Target, a bacterial protease inhibitor I42 family protein: MIDICLGERIRIRLPENATTGYRWAIDHVDQTLIETITTEPHYPSNAVGSGGEVEFIFQSKKIGSGEIALKHWRHWEGDSSITQRFLLHFNVRS

Starting nanobody, numbered sequentially along its chain: DVQLQASGGGSVQAGGSLRLSCVASQNIFYTFVAGWYRQVPGSQRERVALIYIGVINYAGSVEGRFTISRDNAKNSIYLQMNNLKPEDSAVYYCRAVREDEYWGQGTQVTVSS

None of these binders has been made or tested, so all structures and outcomes are computed predictions.

## Candidate 1

Q: After Ile56Gln + Tyr58Thr, is the binder predicted to attach to the target better than before?

A: No, it is predicted to attach far less well. In the starting binder's CDR2, Ile56 makes a backbone-to-backbone hydrogen bond with target Arg11 and rests against Arg11 and Arg13, while binder Tyr58 only grazes the target. The variant has no reliable bound model, and neither edit can be blamed alone.

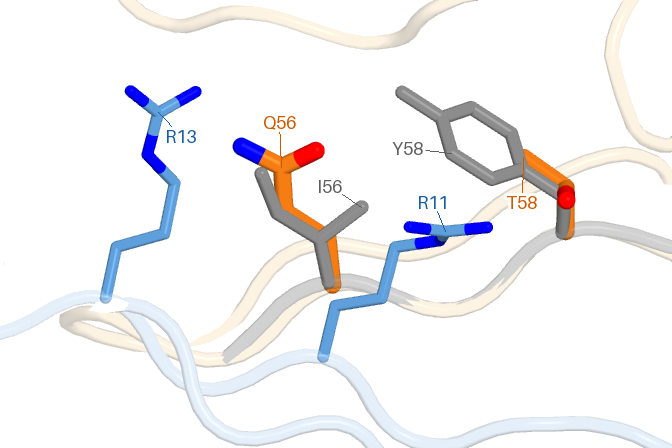
Ile56Gln + Tyr58Thr near target Arg11 and Arg13, with old side chains gray, new ones orange and target residues blue. Dashes in these pictures mark polar contacts in a single prediction; the text goes by what most predictions agree on, which may be fewer bonds.

## Candidate 2

Q: Is the Val33Ile variant predicted to bind better or less well than the running best?

A: Better binding is predicted, and the edit is kept. In CDR1, Val33 has no lasting target contact, whereas isoleucine just reaches target Met1 and Ile2. Its extra carbon may add a little hydrophobic contact.

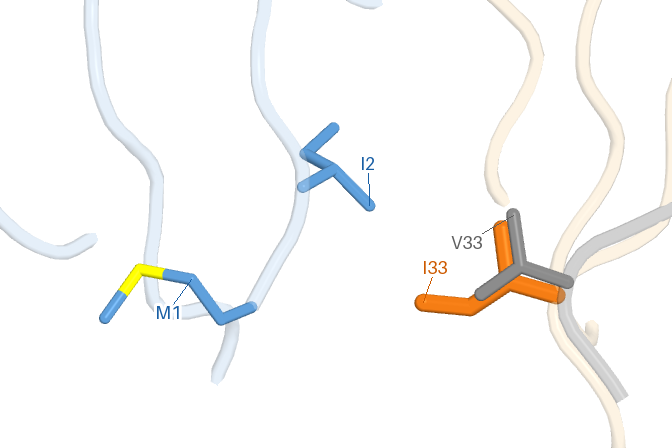
Val33Ile beside target Met1 and Ile2.

## Candidate 3

Q: Should I be hopeful or worried about Ile33Val + Ile56Gly?

A: Worried: binding is predicted to worsen greatly, with no dependable complex. Besides undoing the CDR1 gain, the pair removes the side chain lying against target Arg11 and Arg13. Flexible glycine may also loosen the backbone pairing.

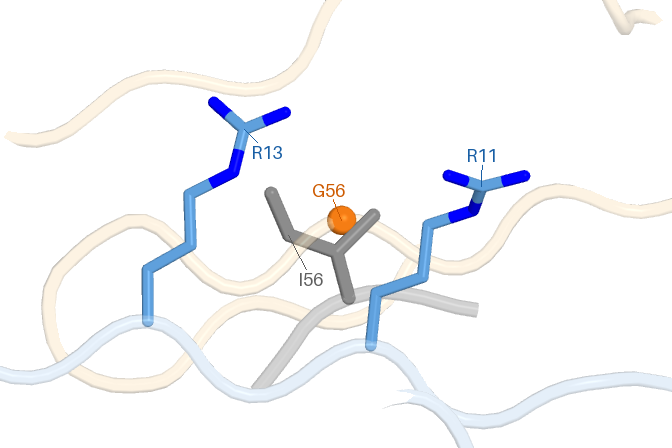
Ile56Gly with target Arg11 and Arg13.

## Candidate 4

Q: Is Asn57Tyr enhancing, neutral or detrimental for predicted affinity?

A: Strongly detrimental, as modelled. Asn57 in CDR2 sits against target Ile4 and hydrogen-bonds to Glu8 and the Arg9 backbone. The variant cannot be placed with confidence, probably because a bulky ring cannot reproduce the small amide's bonding geometry.

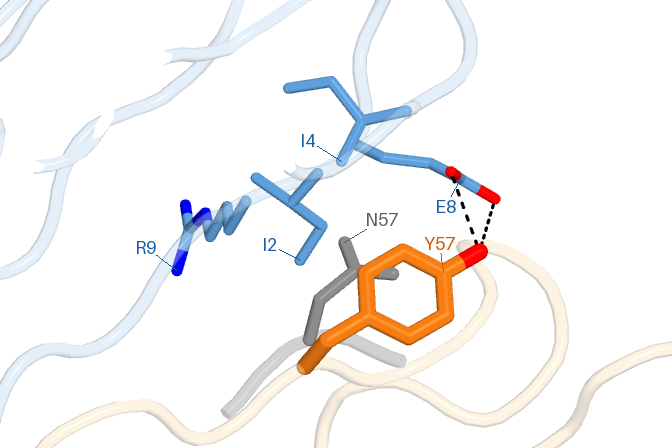
Asn57Tyr among target Ile4, Glu8 and Arg9.

## Candidate 5

Q: Which is expected to bind more strongly, Ile33Val + Gly54Asp + Val55Leu + Ala59Arg or the running best?

A: The running best, by a wide predicted margin. In its CDR2, Gly54 pairs backbones with target Arg13, Val55 nestles against target Phe86 and Leu88, and Ala59 brushes target Glu8. The variant, which also surrenders Ile33, finds no convincing fit. Larger CDR2 side chains may crowd the interface.

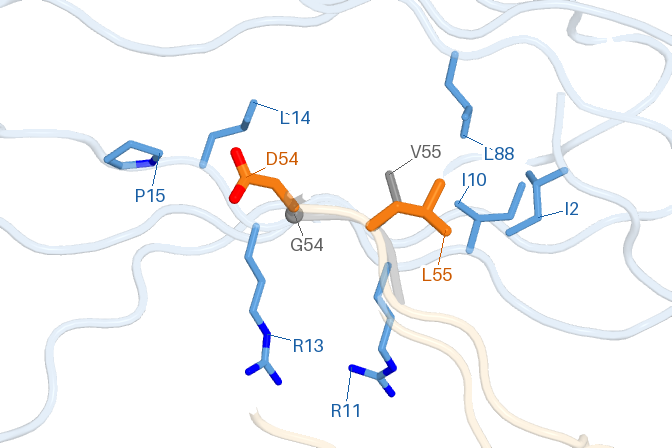
Gly54Asp + Val55Leu near target Arg13, Leu14 and Leu88.

## Candidate 6

Q: Gain, loss or no change from Leu50Val + Val55Met + Ile56Gln + Asn57Trp?

A: A large predicted loss, leaving no trustworthy bound structure. Leu50 in CDR2 only skims target Ile2 and Asp3, but binder residues 55 to 57 supply close packing and hydrogen bonds. Tryptophan may fail as tyrosine does at 57, though its effect is not isolated.

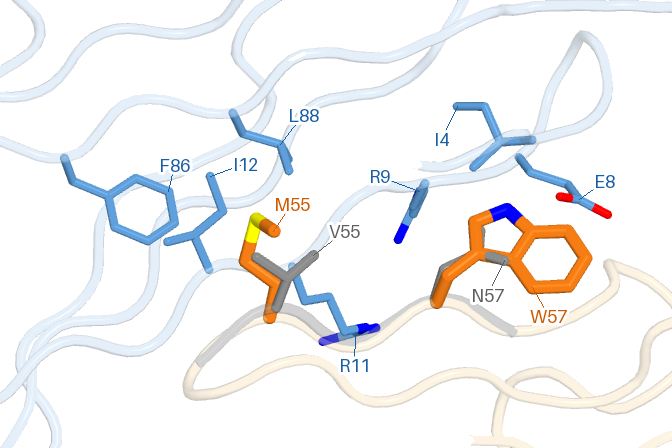
Val55Met + Asn57Trp laid onto the earlier design's pose, near target Ile4, Glu8, Phe86 and Leu88.

## Candidate 7

Q: Could you say whether Ile56Val is expected to make the binder attach better?

A: No, it is predicted to attach less well. Valine keeps the backbone bond and packing with target Arg11 but, one carbon shorter, loses Arg13. New contacts from binder Ile33 and Tyr52 to target Ile2 apparently do not compensate.

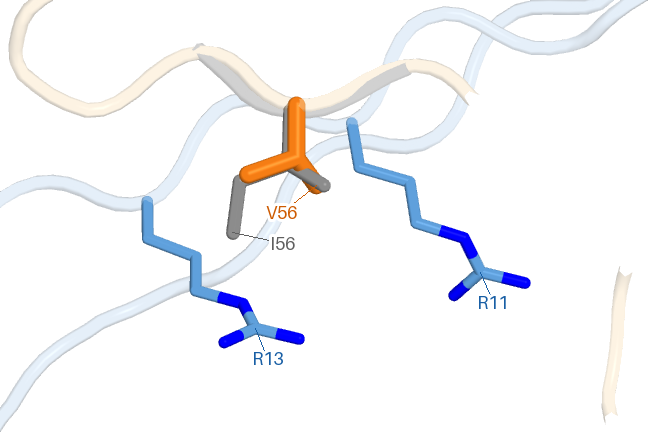
Ile56Val beside target Arg11 and Arg13.

## Candidate 8

Q: What binding is expected from Ile33Leu + Tyr52Val + Ile56Val + Ala59Gly, relative to the running best?

A: Much weaker binding is predicted, with no settled placement. Ile56Val is already unfavorable alone. The other edits may disturb light contacts, including those from binder Ile33 and CDR2's Tyr52 to target Ile2.

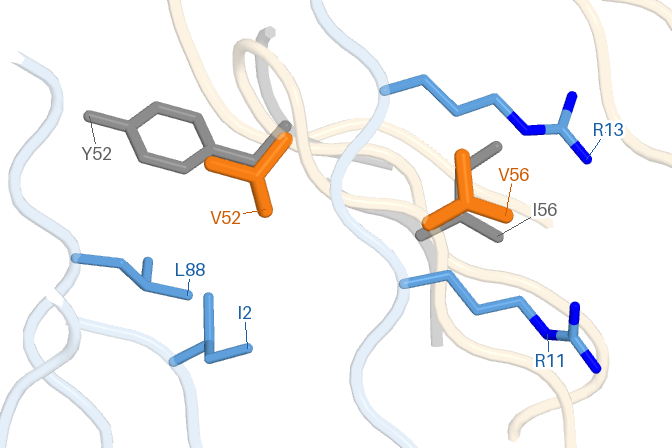
Tyr52Val + Ile56Val with target Ile2, Arg11, Arg13 and Leu88.

## Candidate 9

Q: Is Val55Leu + Tyr58Phe cause for hope or concern?

A: Concern: binding is predicted to worsen sharply, and no reliable complex emerges. Leucine may fit target Phe86 and Leu88 less well than compact, strand-favoring valine. However, binder residue 58, here resting on target Arg11, also loses its hydroxyl.

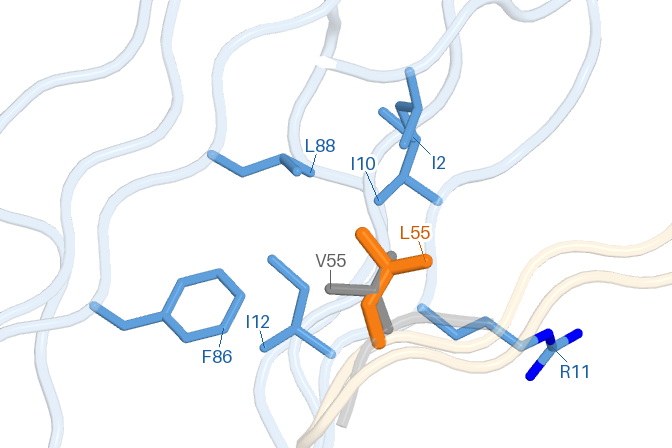
Val55Leu near target Ile12, Phe86 and Leu88.

## Candidate 10

Q: How would you classify Gly54Asp + Val55Trp: enhancing, neutral or detrimental?

A: Highly detrimental to predicted affinity. Two small binder residues, next to target Arg13, Phe86 and Leu88, give way to a charge and a large ring. Crowding is plausible, but there is no credible bound model to confirm it.

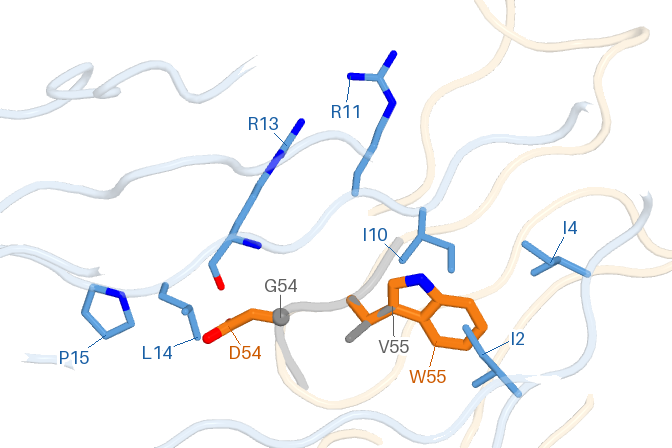
Gly54Asp + Val55Trp laid onto the earlier design's pose, near target Ile10, Arg13 and Leu14.

## Candidate 11

Q: Rank Gly54Pro + Ile56Thr against the running best: which is expected to bind more strongly?

A: The variant is predicted to be stronger, and both edits carry forward. Pro54 keeps the backbone bond to target Arg13 and adds packing against Ile12, Leu14 and Phe86. Binder Thr56 retains the backbone bond to target Arg11 but loses isoleucine's packing. Proline's nonpolar ring plausibly outweighs that loss, although neither edit is tried alone.

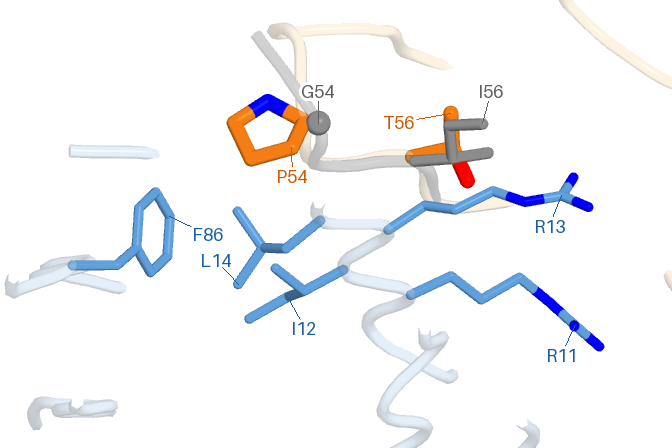
Gly54Pro + Ile56Thr with target Arg11, Ile12, Arg13, Leu14 and Phe86.

## Candidate 12

Q: Gain, loss or no change from Leu50Tyr?

A: A predicted loss. Leucine only grazes target Asp3, while tyrosine lies against target Ile2 and hydrogen-bonds to the Asp3 backbone. These added contacts do not explain the decline.

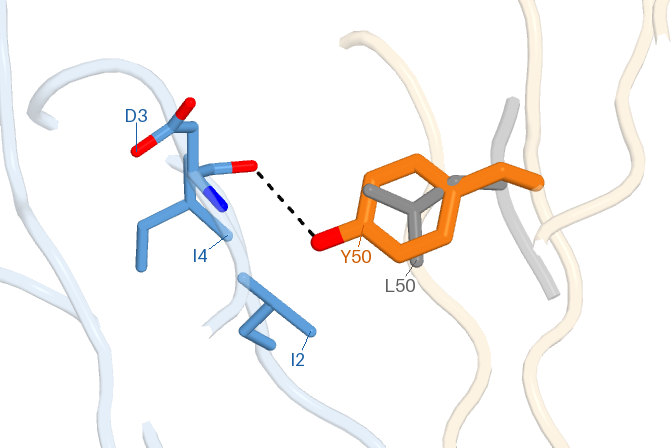
Leu50Tyr beside target Ile2, Asp3 and Ile4.

## Candidate 13

Q: Is the binder expected to attach better after Tyr58Phe + Ala59Ser?

A: No, predicted binding is about as before, and neither edit is kept. Binder residue 58 still skims target Glu8, Arg9 and Arg11, and residue 59 still brushes Glu8. This tolerance points toward Val55Leu as the problem in candidate 9, albeit in a different background.

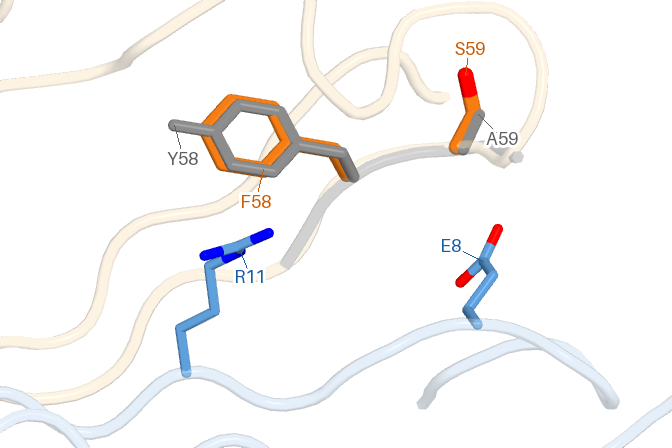
Tyr58Phe + Ala59Ser near target Glu8 and Arg11.

## Candidate 14

Q: Would one expect Ile33Met + Val55Phe + Thr56Glu + Asn57Lys to bind more or less tightly than the running best?

A: Far weaker binding is predicted, with no clear docking position. Losing Asn57's hydrogen bonds and enlarging the residue facing target Phe86 and Leu88 are plausible causes. Any attraction of the new charges to target Arg11 and Glu8 seems insufficient.

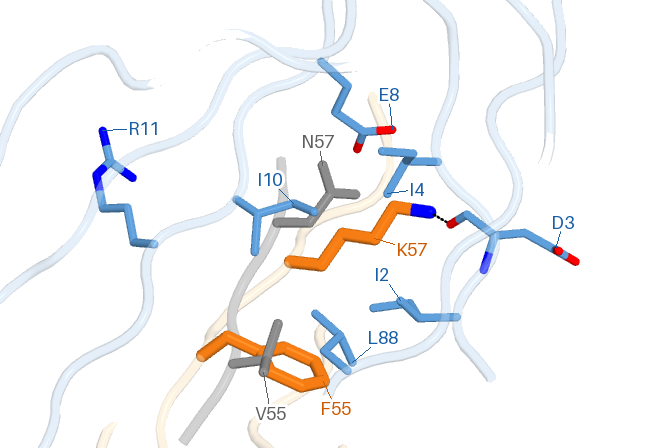
Val55Phe + Asn57Lys with target Ile4, Glu8 and Leu88.

## Candidate 15

Q: Should I welcome or worry about Leu50Tyr + Tyr52Leu + Pro54Tyr + Tyr58Trp?

A: Worry, as binding is predicted to fall steeply, without a dependable bound arrangement. The set removes proline's fit against target Ile12, Leu14 and Phe86, repeats the unfavorable Leu50Tyr and alters two light contacts. Each edit's share is unknown.

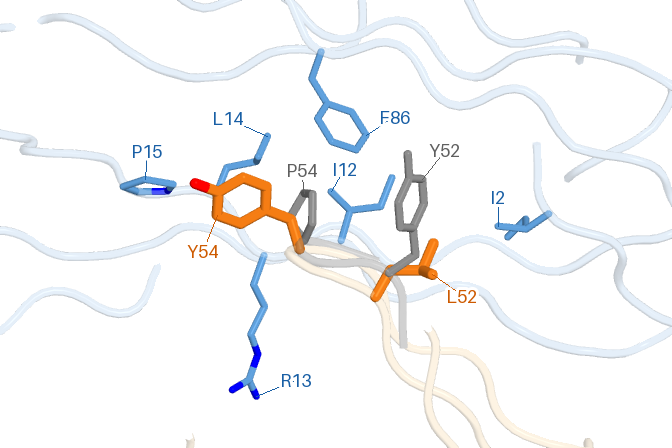
Tyr52Leu + Pro54Tyr near target Ile2, Ile12, Leu14 and Phe86.

## Candidate 16

Q: Is Thr31Arg + Phe32Tyr + Tyr52His + Ile53Gly enhancing, neutral or detrimental?

A: Enhancing, as modelled, so all four edits join the running best. His52 settles against target Ile2, which tyrosine only brushes, and binder Leu50 now presses on Ile2 too. Binder residues 31 and 32 in CDR1 and 53 in CDR2 have no persistent target contact before or after. Closer packing around Ile2 may explain the gain, but no single edit can be credited.

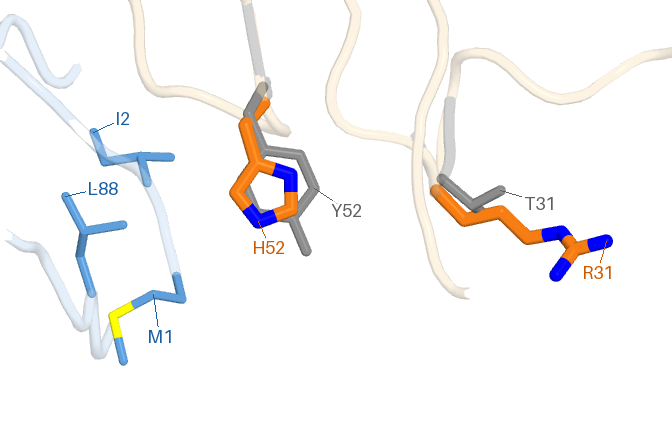
Thr31Arg + Tyr52His with target Met1, Ile2 and Leu88.

## Candidate 17

Q: Which is expected to bind more strongly, Tyr32Phe + His52Tyr or the running best?

A: Neither; they are predicted to be about equivalent, and the running best stays. The restored Tyr52 keeps histidine's contact with target Ile2 and adds Leu88, while binder residue 32 remains off the interface. The previous gain may therefore owe more to Thr31Arg or Ile53Gly, perhaps through loop shape.

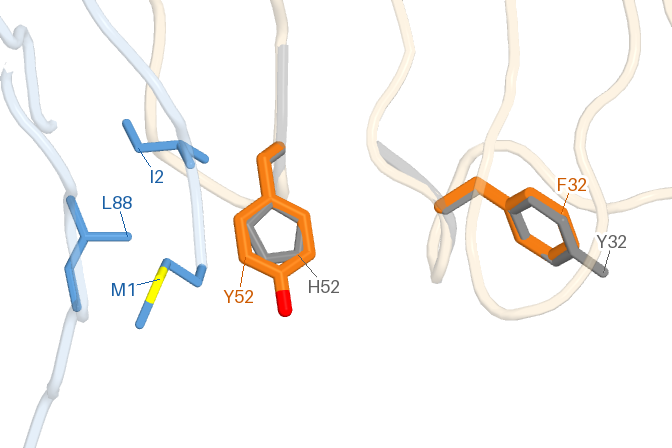
Tyr32Phe + His52Tyr with target Met1, Ile2 and Leu88.

## What the predictions favor

The overall best is candidate 16, carrying Thr31Arg + Phe32Tyr + Val33Ile + Tyr52His + Ile53Gly + Gly54Pro + Ile56Thr. It has a confidently modelled interface and is predicted to bind far better than the start.

Final sequence: DVQLQASGGGSVQAGGSLRLSCVASQNIFYRYIAGWYRQVPGSQRERVALIHGPVTNYAGSVEGRFTISRDNAKNSIYLQMNNLKPEDSAVYYCRAVREDEYWGQGTQVTVSS

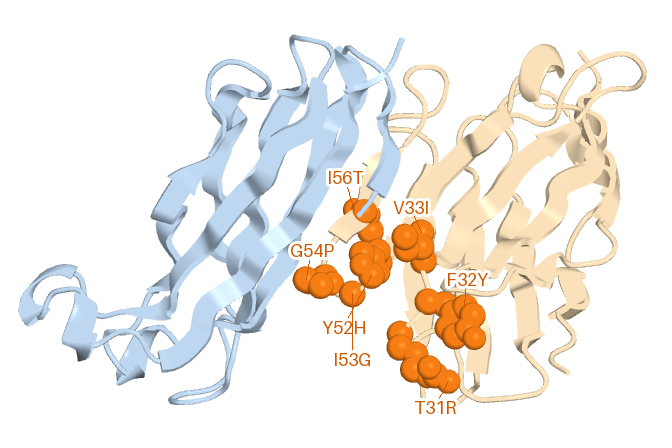
The final complex, with the target pale blue, the binder pale orange and side chains that differ from the start as orange spheres.

The predictions favor a CDR2 that runs along a target strand, with binder residues 54 and 56 bonding to the backbones of target Arg13 and Arg11. Compact nonpolar side chains, Pro54 and Val55, cover the target's patch of Ile12, Leu14, Phe86 and Leu88. Binder position 56 suits the beta-branched isoleucine, or threonine alongside Pro54, though valine does worse than isoleucine. Position 57 favors asparagine's small amide, which bonds to target Glu8 and Arg9.

Around this core, binder Leu50 and either histidine or tyrosine at 52 meet target Ile2, and isoleucine is preferred to valine at 33. Framework Arg47 and Glu63, never edited, form salt bridges with target Glu8 and Arg11. Binder positions 58 and 59 tolerate conservative changes.

The predictions argue against tyrosine at binder positions 50 and 57. They also caution against enlarging Val55 or placing aspartate at 54: every candidate doing so fares far worse, although always with other edits present.